# Mutating a nanobody against Archease

The surface this nanobody covers on Archease, from *Phaeodactylibacter* sp., is a loop rich in proline and cysteine, together with neighboring strands. It offers rings to rest against, backbone to hydrogen-bond with, and a few charged side chains.

Target sequence: MYTIEHLSHTADIRLHLRADSREELFQAGFEAMNQIIRPGACQKPCPCVINQSIELNSVDNTTLLIDFLSDVLTLAHEHKAVFCELIFQEMGSNHLRASIGGRPANGFEEDIKAVTYHEADVQQNADGHWETLLIFDI

Starting nanobody: QLQLVESGGGLVQAGGSLRLSCTASGSTNAMGWFRQGPGKEREFVAVILWDDGPTYYVDSVKGRFTISRDNAKNTLYLQMNSLKSEDTAVYYCAAIRDPPNNFFQYWGKGTRVTVSS

Backbone model:
């Protein structure tokens, strides 16, 4: 289970993510970004007609999350797509391997320019939940 | 294990038409056509949803190709009109059967379409 809380701001998009696991935190970020790009496009059923693979190595959980979301964003622009499905084949603290699936998007509702490292800090808190701020540059 | 068998490929002149068929050995949630041209990655062509839902097409075939299915025969069709040399490819039938996963799990062996100028 995870939650996505939108925080008020006029110059960028700021989210607070909270999840029961690190994998679910990544799912929350993926879902949130693609919902911003094209709201409502991932209503079920959503056959994955566009498919991409991502494999990454990074230095820590925060860098891994931001690099992952940045790759998804790049693929969304490159393929003119919104991605609705995410499955991890491997998920470690310094690497991941994932499949993403989606569909063509005829333009984006919000043109996210970047996934920023700004204020991102992936932490497991005292109760075992995972949290971070996540900021998209628009 | 779901089996998908394509037929109807062949050689056709540019501007011509072909109709591809794919027979499924059982029920499916969604079915679609993908193609792989010489030296290219496999690409999406068209999809039709299980419950007579909407159809979706890659832009390069819109207005020229029509996907349909006959549930009584467990058969998927692709009517290809106004064929161009760039439509030359192996065409694959694909299906989704196991929700909630929306990735295509089942694939046919393909049928070759060659469009000559």
């Amino acid at each position: 289970m995870y939650t996505i809380e939108h925080l008020s701001h006029t110059a960028d998009i700021r989210l607070h993510l909270r999840a029961d696991s690190r994998e679910e935190l990544f799912q929350a970020g993926f879902e949130a970004m693609n919902q911003i790009i094209r709201p409502g496009a991932c209503q079920k059923p959503c056959p994955c007609v566009i498919n991409q693979s991502i494999e990454l190595n990074s230095v820590d959980n925060t860098t891994l999350l931001i690099d992952f979301l940045s790759d998804v964003l790049t693929l969304a622009h490159e393929h003119k797509a919104v991605f609705c499905e995410l499955i991890f084949q491997e998920m470690g603290s310094n690497h991941l391997r994932a499949s993403i699936g989606g569909r063509p998007a005829n333009g984006f509702e919000e043109d996210i320019k970047a996934v920023t490292y700004h204020e991102a800090d992936v932490q497991q808190n005292a109760d075992g939940h995972w949290e971070t701020l996540l900021i998209f540059d628009i | 294990q779901l089996q998908l068998v394509e037929s109807g490929g062949g050689l056709v002149q540019a501007g011509g038409s072909l109709r591809l068929s794919c027979t499924a050995s059982g029920s499916t949630n969604a079915m679609g056509w993908f193609r792989q041209g010489p030296g290219k990655e496999r690409e999406f062509v068209a999809v039709i949803l299980w419950d007579d839902g909407p159809t979706y097409y890659v832009d390069s075939v819109k207005g020229r190709f029509t996907i349909s299915r006959d549930n009584a025969k467990n058969t998927l069709y692709l009517q290809m009109n106004s064929l161009k040399s760039e439509d030359t490819a192996v065409y694959y039938c694909a299906a989704i059967r196991d929700p909630p996963n929306n990735f295509f799990q089942y694939w046919g062996k393909g049928t070759r379409v060659t469009v000559s100028s």

Both chains are numbered sequentially, without an antibody numbering scheme. All structures and outcomes here come from computation, and none from experiment.

At the start, binder F44, V47, L49, I96 and F104 gather around target P47, C48 and V49. Binder N102 forms a backbone-to-backbone hydrogen bond with target C48 and also bonds to E85. Binder F103 lies against a broad target patch made of C48, N51, E85, I87, S99, I100 and G101.

## L49→T/D98→Y

This pair is predicted to boost binding over the start. Threonine gives up most of leucine's contact with target P47, but tyrosine reaches target P45, where aspartate had no steady partner. Aromatic rings sit well on proline, so tyrosine may supply the gain, though neither mutation is tested alone. Both carry forward.

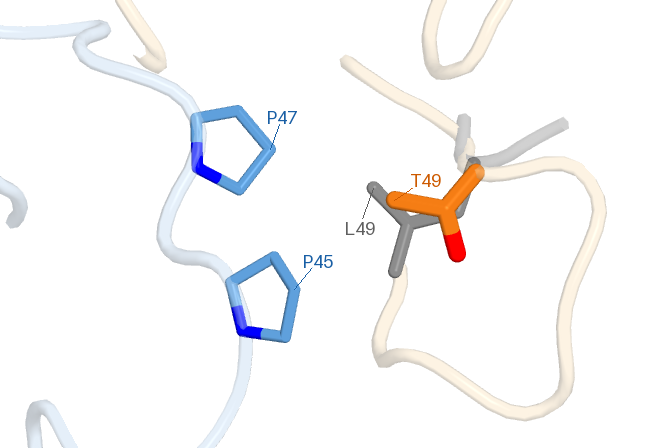
L49→T beside target P45 and P47, with the old side chain gray, the new one orange and target residues blue. Dashes in these pictures mark polar contacts in a single prediction; the description keeps to bonds found in a majority of the models.

## Y98→V/N102→P

Computed binding goes down sharply against the best design so far, and no reliable pose emerges. The candidate removes both the ring on target P45 and the amide beside target E85, so either loss could matter. Neither mutation stays.

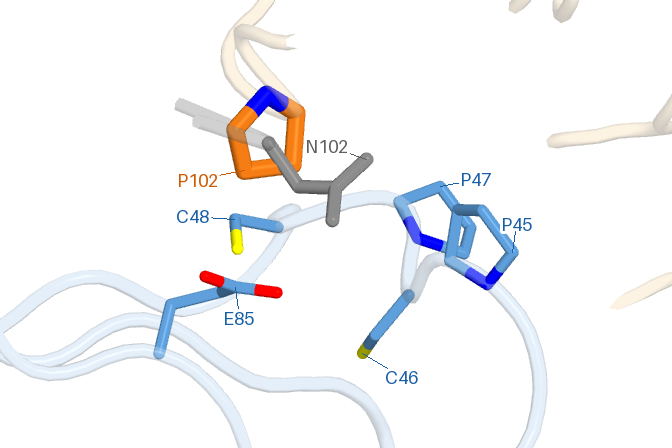
N102→P with target P45 through C48 and E85.

## T49→L/N102→F

Predicted binding is essentially unchanged. Leucine touches target P45 and P47, while phenylalanine adds target K44 and P45 and keeps the backbone bond to C48. However, the hydrogen bond to target E85 disappears, and binder V47 leaves target V49. Gains and losses may cancel, and the pair is not kept.

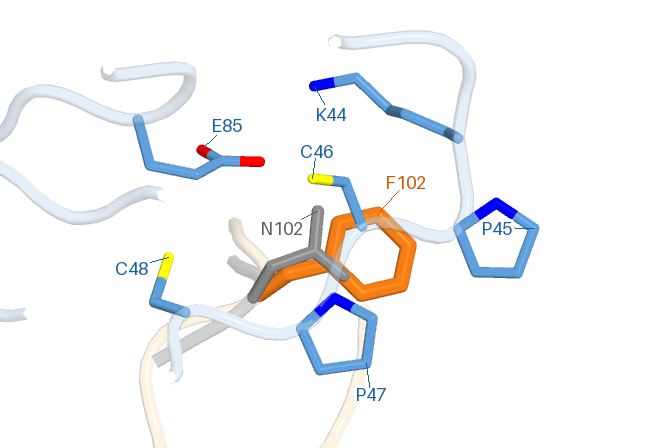
N102→F with target K44 through C48 and E85.

## Y98→F/F104→W

These aromatic swaps are computed to be strongly unfavorable. One takes a hydroxyl from the ring on target P45, and the other enlarges the ring against target P47 and C48. Crowding is plausible, but there is no dependable structure to confirm it.

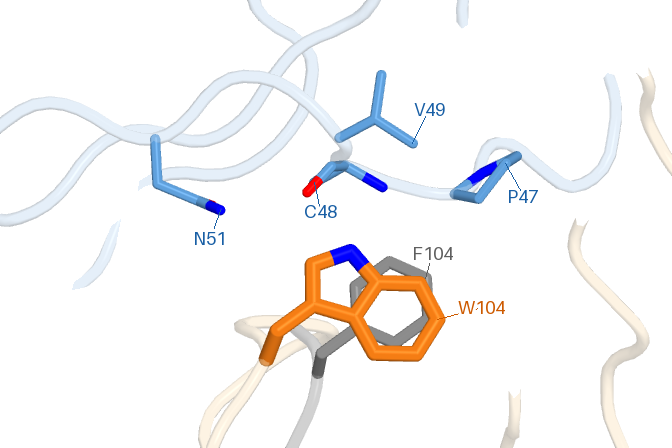
F104→W near target P47, C48, V49 and N51.

## Y56→F/N102→Q

Here computed binding goes down. Glutamine keeps the backbone bond to target C48 but trades the E85 hydrogen bond for one to the C46 backbone. Without its hydroxyl, binder residue 56 only grazes target R103. These losses seem to outweigh the additions, which include binder F34 meeting target V49.

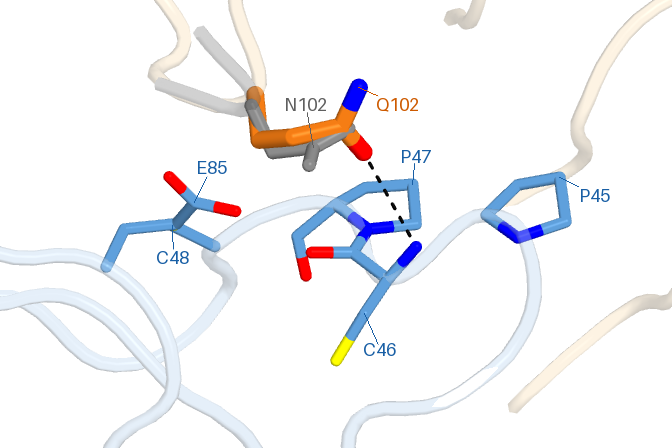
N102→Q among target P45 through C48 and E85.

## V47→M/F103→W

This candidate is predicted to diminish binding greatly, leaving its placement uncertain. Two contact residues grow at once: the valine on target P47 and V49, and the phenylalanine on the broad patch. The interface may lack room for that combination.

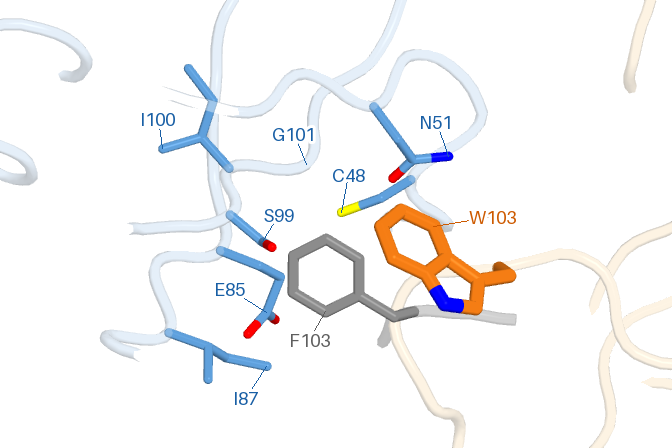
F103→W at the target patch around N51, E85 and I87.

## F103→W/F104→V

Computed binding goes up, making this the best design so far. Tryptophan covers the same patch as phenylalanine, while valine only brushes target C48 and V49, replacing a ring that rested on P47 and C48. Elsewhere, binder F34, F44 and Y56 gain contacts with target V49, P104 and P47, respectively, although binder N102 loses its packing against target E85.

The same tryptophan appeared in the previous candidate, so context matters. A smaller neighbor may make room for it, or the earlier methionine may have been the problem.

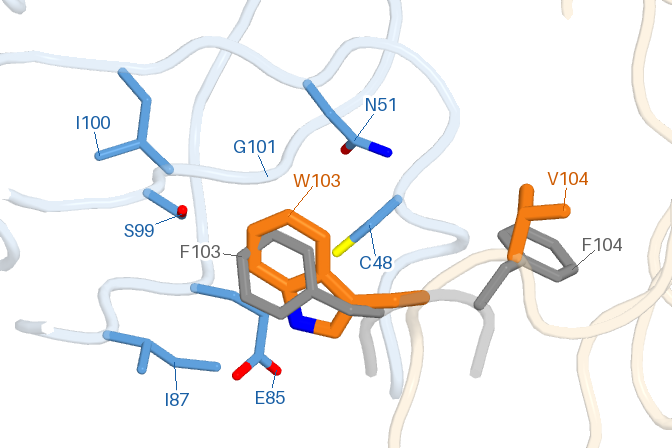
F103→W/F104→V with target C48, N51, E85, I87 and S99 through G101.

## I96→G/V104→F

Against the updated design, this pair is computed to be highly unfavorable, with no trustworthy pose. Glycine removes a side chain from target P47 and may loosen the binder's loop. Restoring phenylalanine could also crowd binder W103.

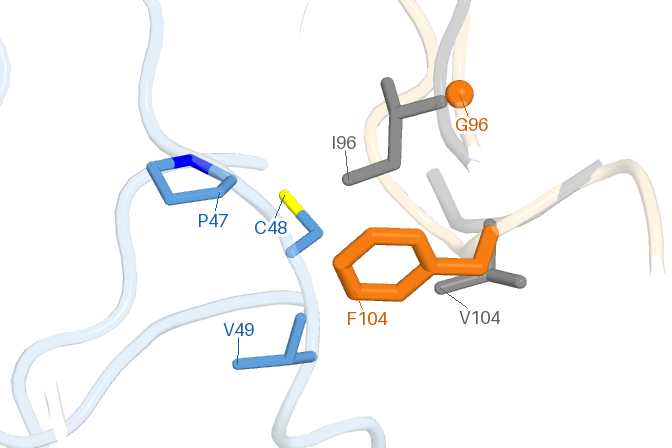
I96→G/V104→F overlaid on the earlier pose, beside target P47, C48 and V49.

## V47→D/Y98→E

Computed binding drops steeply. Acids replace side chains that lay on target P47, V49 and P45. The resulting geometry is unclear, but a likely cost is pulling charged groups out of water to face nonpolar residues.

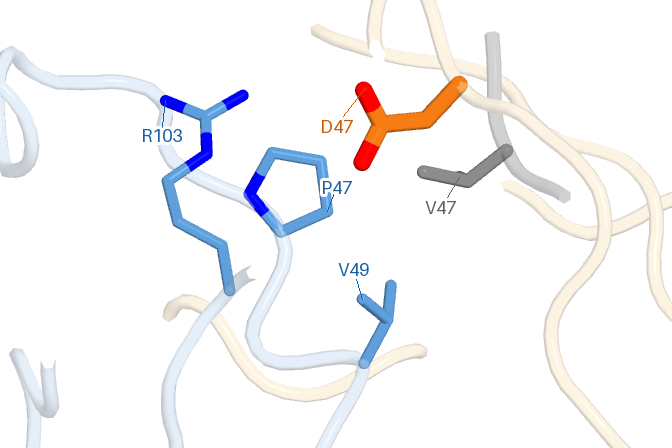
V47→D near target P47, V49 and R103.

## W103→H/V104→W

The prediction is much diminished binding, without a settled pose. Histidine offers the broad patch a smaller, more polar ring, while tryptophan puts bulk where valine only skimmed target C48 and V49. The large ring may belong at binder position 103 rather than 104.

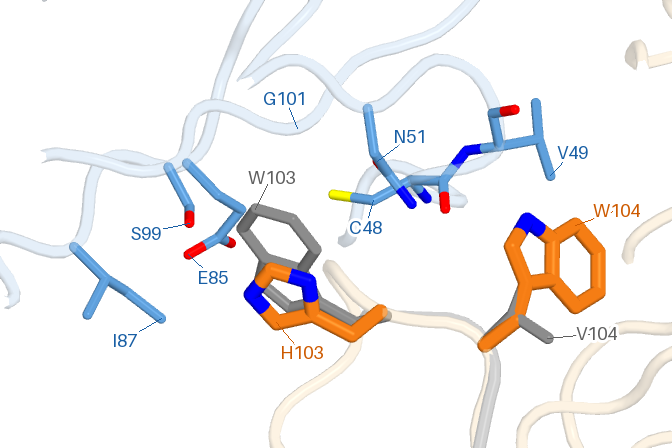
W103→H/V104→W laid onto the earlier pose, with target residues including C48, V49 and I87.

## I96→W/W103→N

This combination is also computed to be very unfavorable. Asparagine probably cannot cover the patch as tryptophan did, and a bulky replacement for isoleucine may fit poorly against target P47. With no reliable complex, both explanations remain inferences.

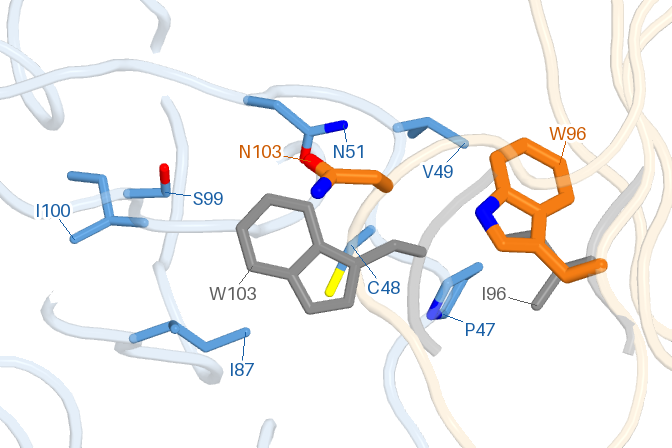
I96→W/W103→N on the earlier pose, with target residues including P47, N51 and I87.

## T49→K/Y56→D

Computed binding goes far down, and the nanobody cannot be placed with confidence. In the best design so far, binder T49 touches target P47, while binder Y56 lies against target P47, R103 and P104 and hydrogen-bonds to R103. Aspartate might seem a good partner for arginine, but it lacks tyrosine's reach and flat surface. Lysine, meanwhile, would bring charge beside a proline.

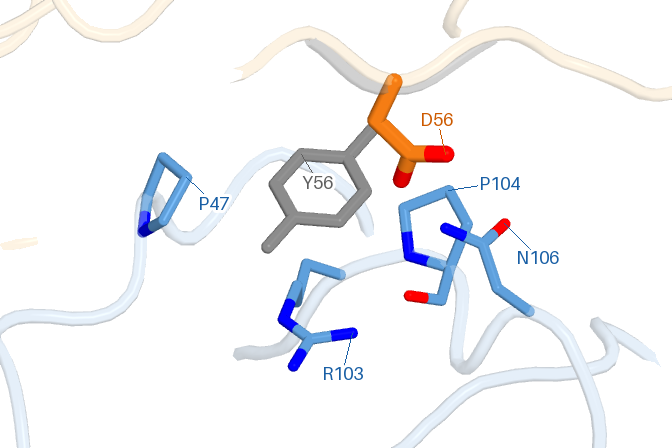
Y56→D superimposed on the earlier pose, near target P47, R103, P104 and N106.

## N102→I/W103→L

These mutations are predicted to diminish binding severely, and yield no convincing pose. Isoleucine cannot reproduce asparagine's side-chain hydrogen bonding near target E85, and leucine offers the patch less surface than tryptophan. Being hydrophobic is apparently not enough.

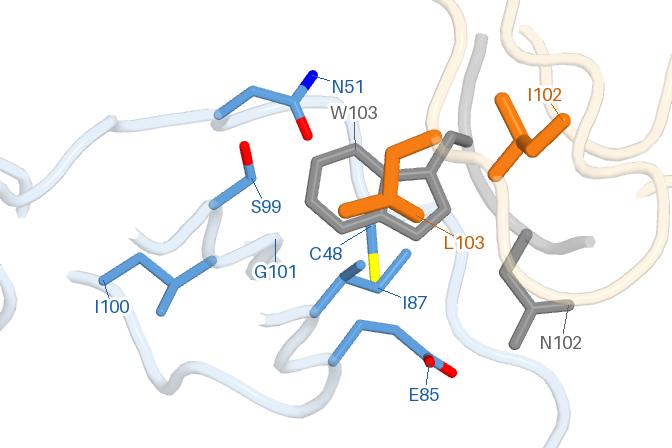
N102→I/W103→L at the target patch around C48, E85 and I87.

## N29→W/P54→E

This pair is computed to be favorable, and both mutations carry forward. Asparagine had no steady contact, whereas tryptophan spreads over target P45, C46 and P47. Binder D52 gains a salt bridge to target K44. Binder N102 leaves target P45, bonds to the C46 backbone and settles against E85.

Binder position 54 has no lasting contact before or after. That makes tryptophan the likelier contributor, although replacing proline could help indirectly by reshaping its loop.

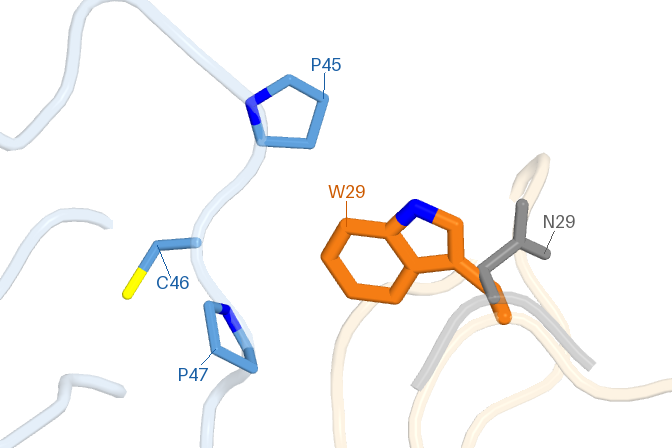
N29→W with target P45, C46 and P47.

## W29→Y/N102→P

Relative to that design, computed binding goes down. Tyrosine touches target P45 and bonds to its backbone, but no longer covers C46 or P47. Proline keeps the backbone bond to target C48 while losing the hydrogen bonds to C46 and E85, and binder V104 slips off target V49. Reduced coverage and lost polar contacts may both contribute.

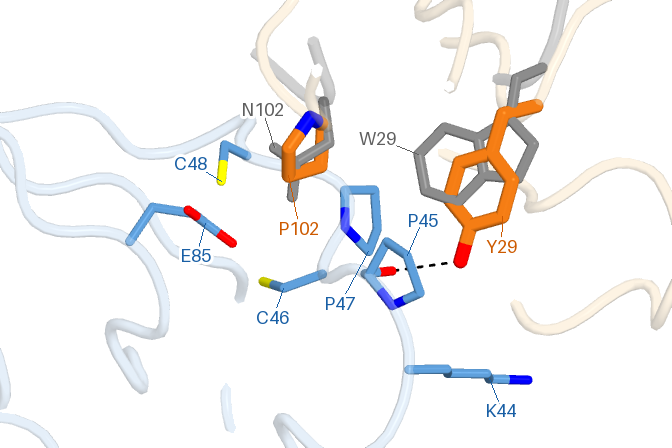
W29→Y/N102→P alongside target K44 through C48 and E85.

## A30→G/Y56→R

A large drop in binding is predicted, with no clear pose. Alanine only grazed target P47, though glycine could add unhelpful flexibility. Arginine removes tyrosine's ring from target P47, R103 and P104, and may be repelled by R103.

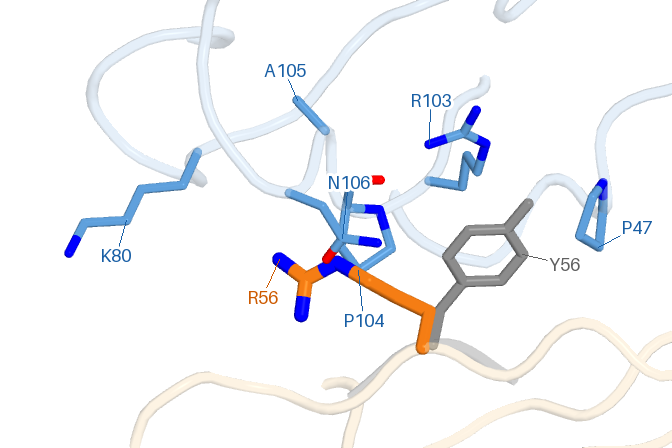
Y56→R placed on the earlier pose, with target residues including P47, R103 and P104.

## D52→G/N102→L

Computed binding holds about level, so the pair is not adopted. Glycine loses the salt bridge to target K44. Leucine gives up hydrogen bonds to target C46 and E85, but rests on P45 and E85 and keeps the backbone bond to C48. Binder T49 and V104 also lose contacts. The contacts do not explain why so many losses cost so little.

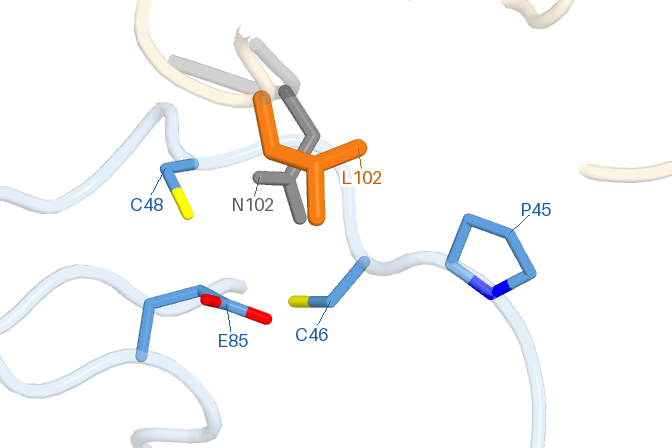
N102→L beside target P45, C46, C48 and E85.

## The final design

The overall best carries N29→W/L49→T/P54→E/D98→Y/F103→W/F104→V, and its computed binding is far above that of the start.

Final sequence: QLQLVESGGGLVQAGGSLRLSCTASGSTWAMGWFRQGPGKEREFVAVITWDDGETYYVDSVKGRFTISRDNAKNTLYLQMNSLKSEDTAVYYCAAIRYPPNNWVQYWGKGTRVTVSS

Its interface is confidently predicted. It also includes a salt bridge from binder D59 to target K80 and a hydrogen bond from binder K62 to target N106.

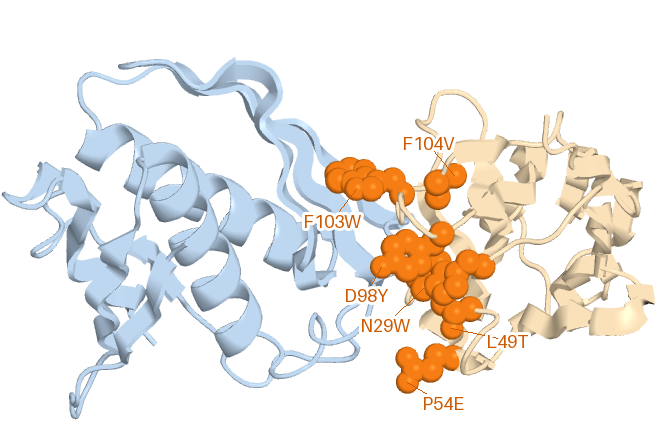
The final complex, with the target pale blue, the binder pale orange and side chains that differ from the start as orange spheres.

## What this target wants from a binder

The predictions favor aromatic side chains on the target's prolines and strands: binder W29 and Y98 on the loop around target P45, binder Y56 against target P47, R103 and P104, and binder W103 on the broad patch, paired with a small V104. They also favor keeping the medium-sized, nonpolar binder residues V47 and I96 against target P47.

Binder position 102 holds its backbone bond to target C48 in every confidently modelled candidate. Asparagine adds further hydrogen bonds there, but candidates with phenylalanine or leucine fare about as well.

Because the mutations come in pairs, the warnings about single positions are tentative. The predictions disfavor new charges at binder positions 47, 49 and 56, proline at 102, glycine or tryptophan at 96, smaller or more polar replacements for the ring at 103, and tryptophan at 104.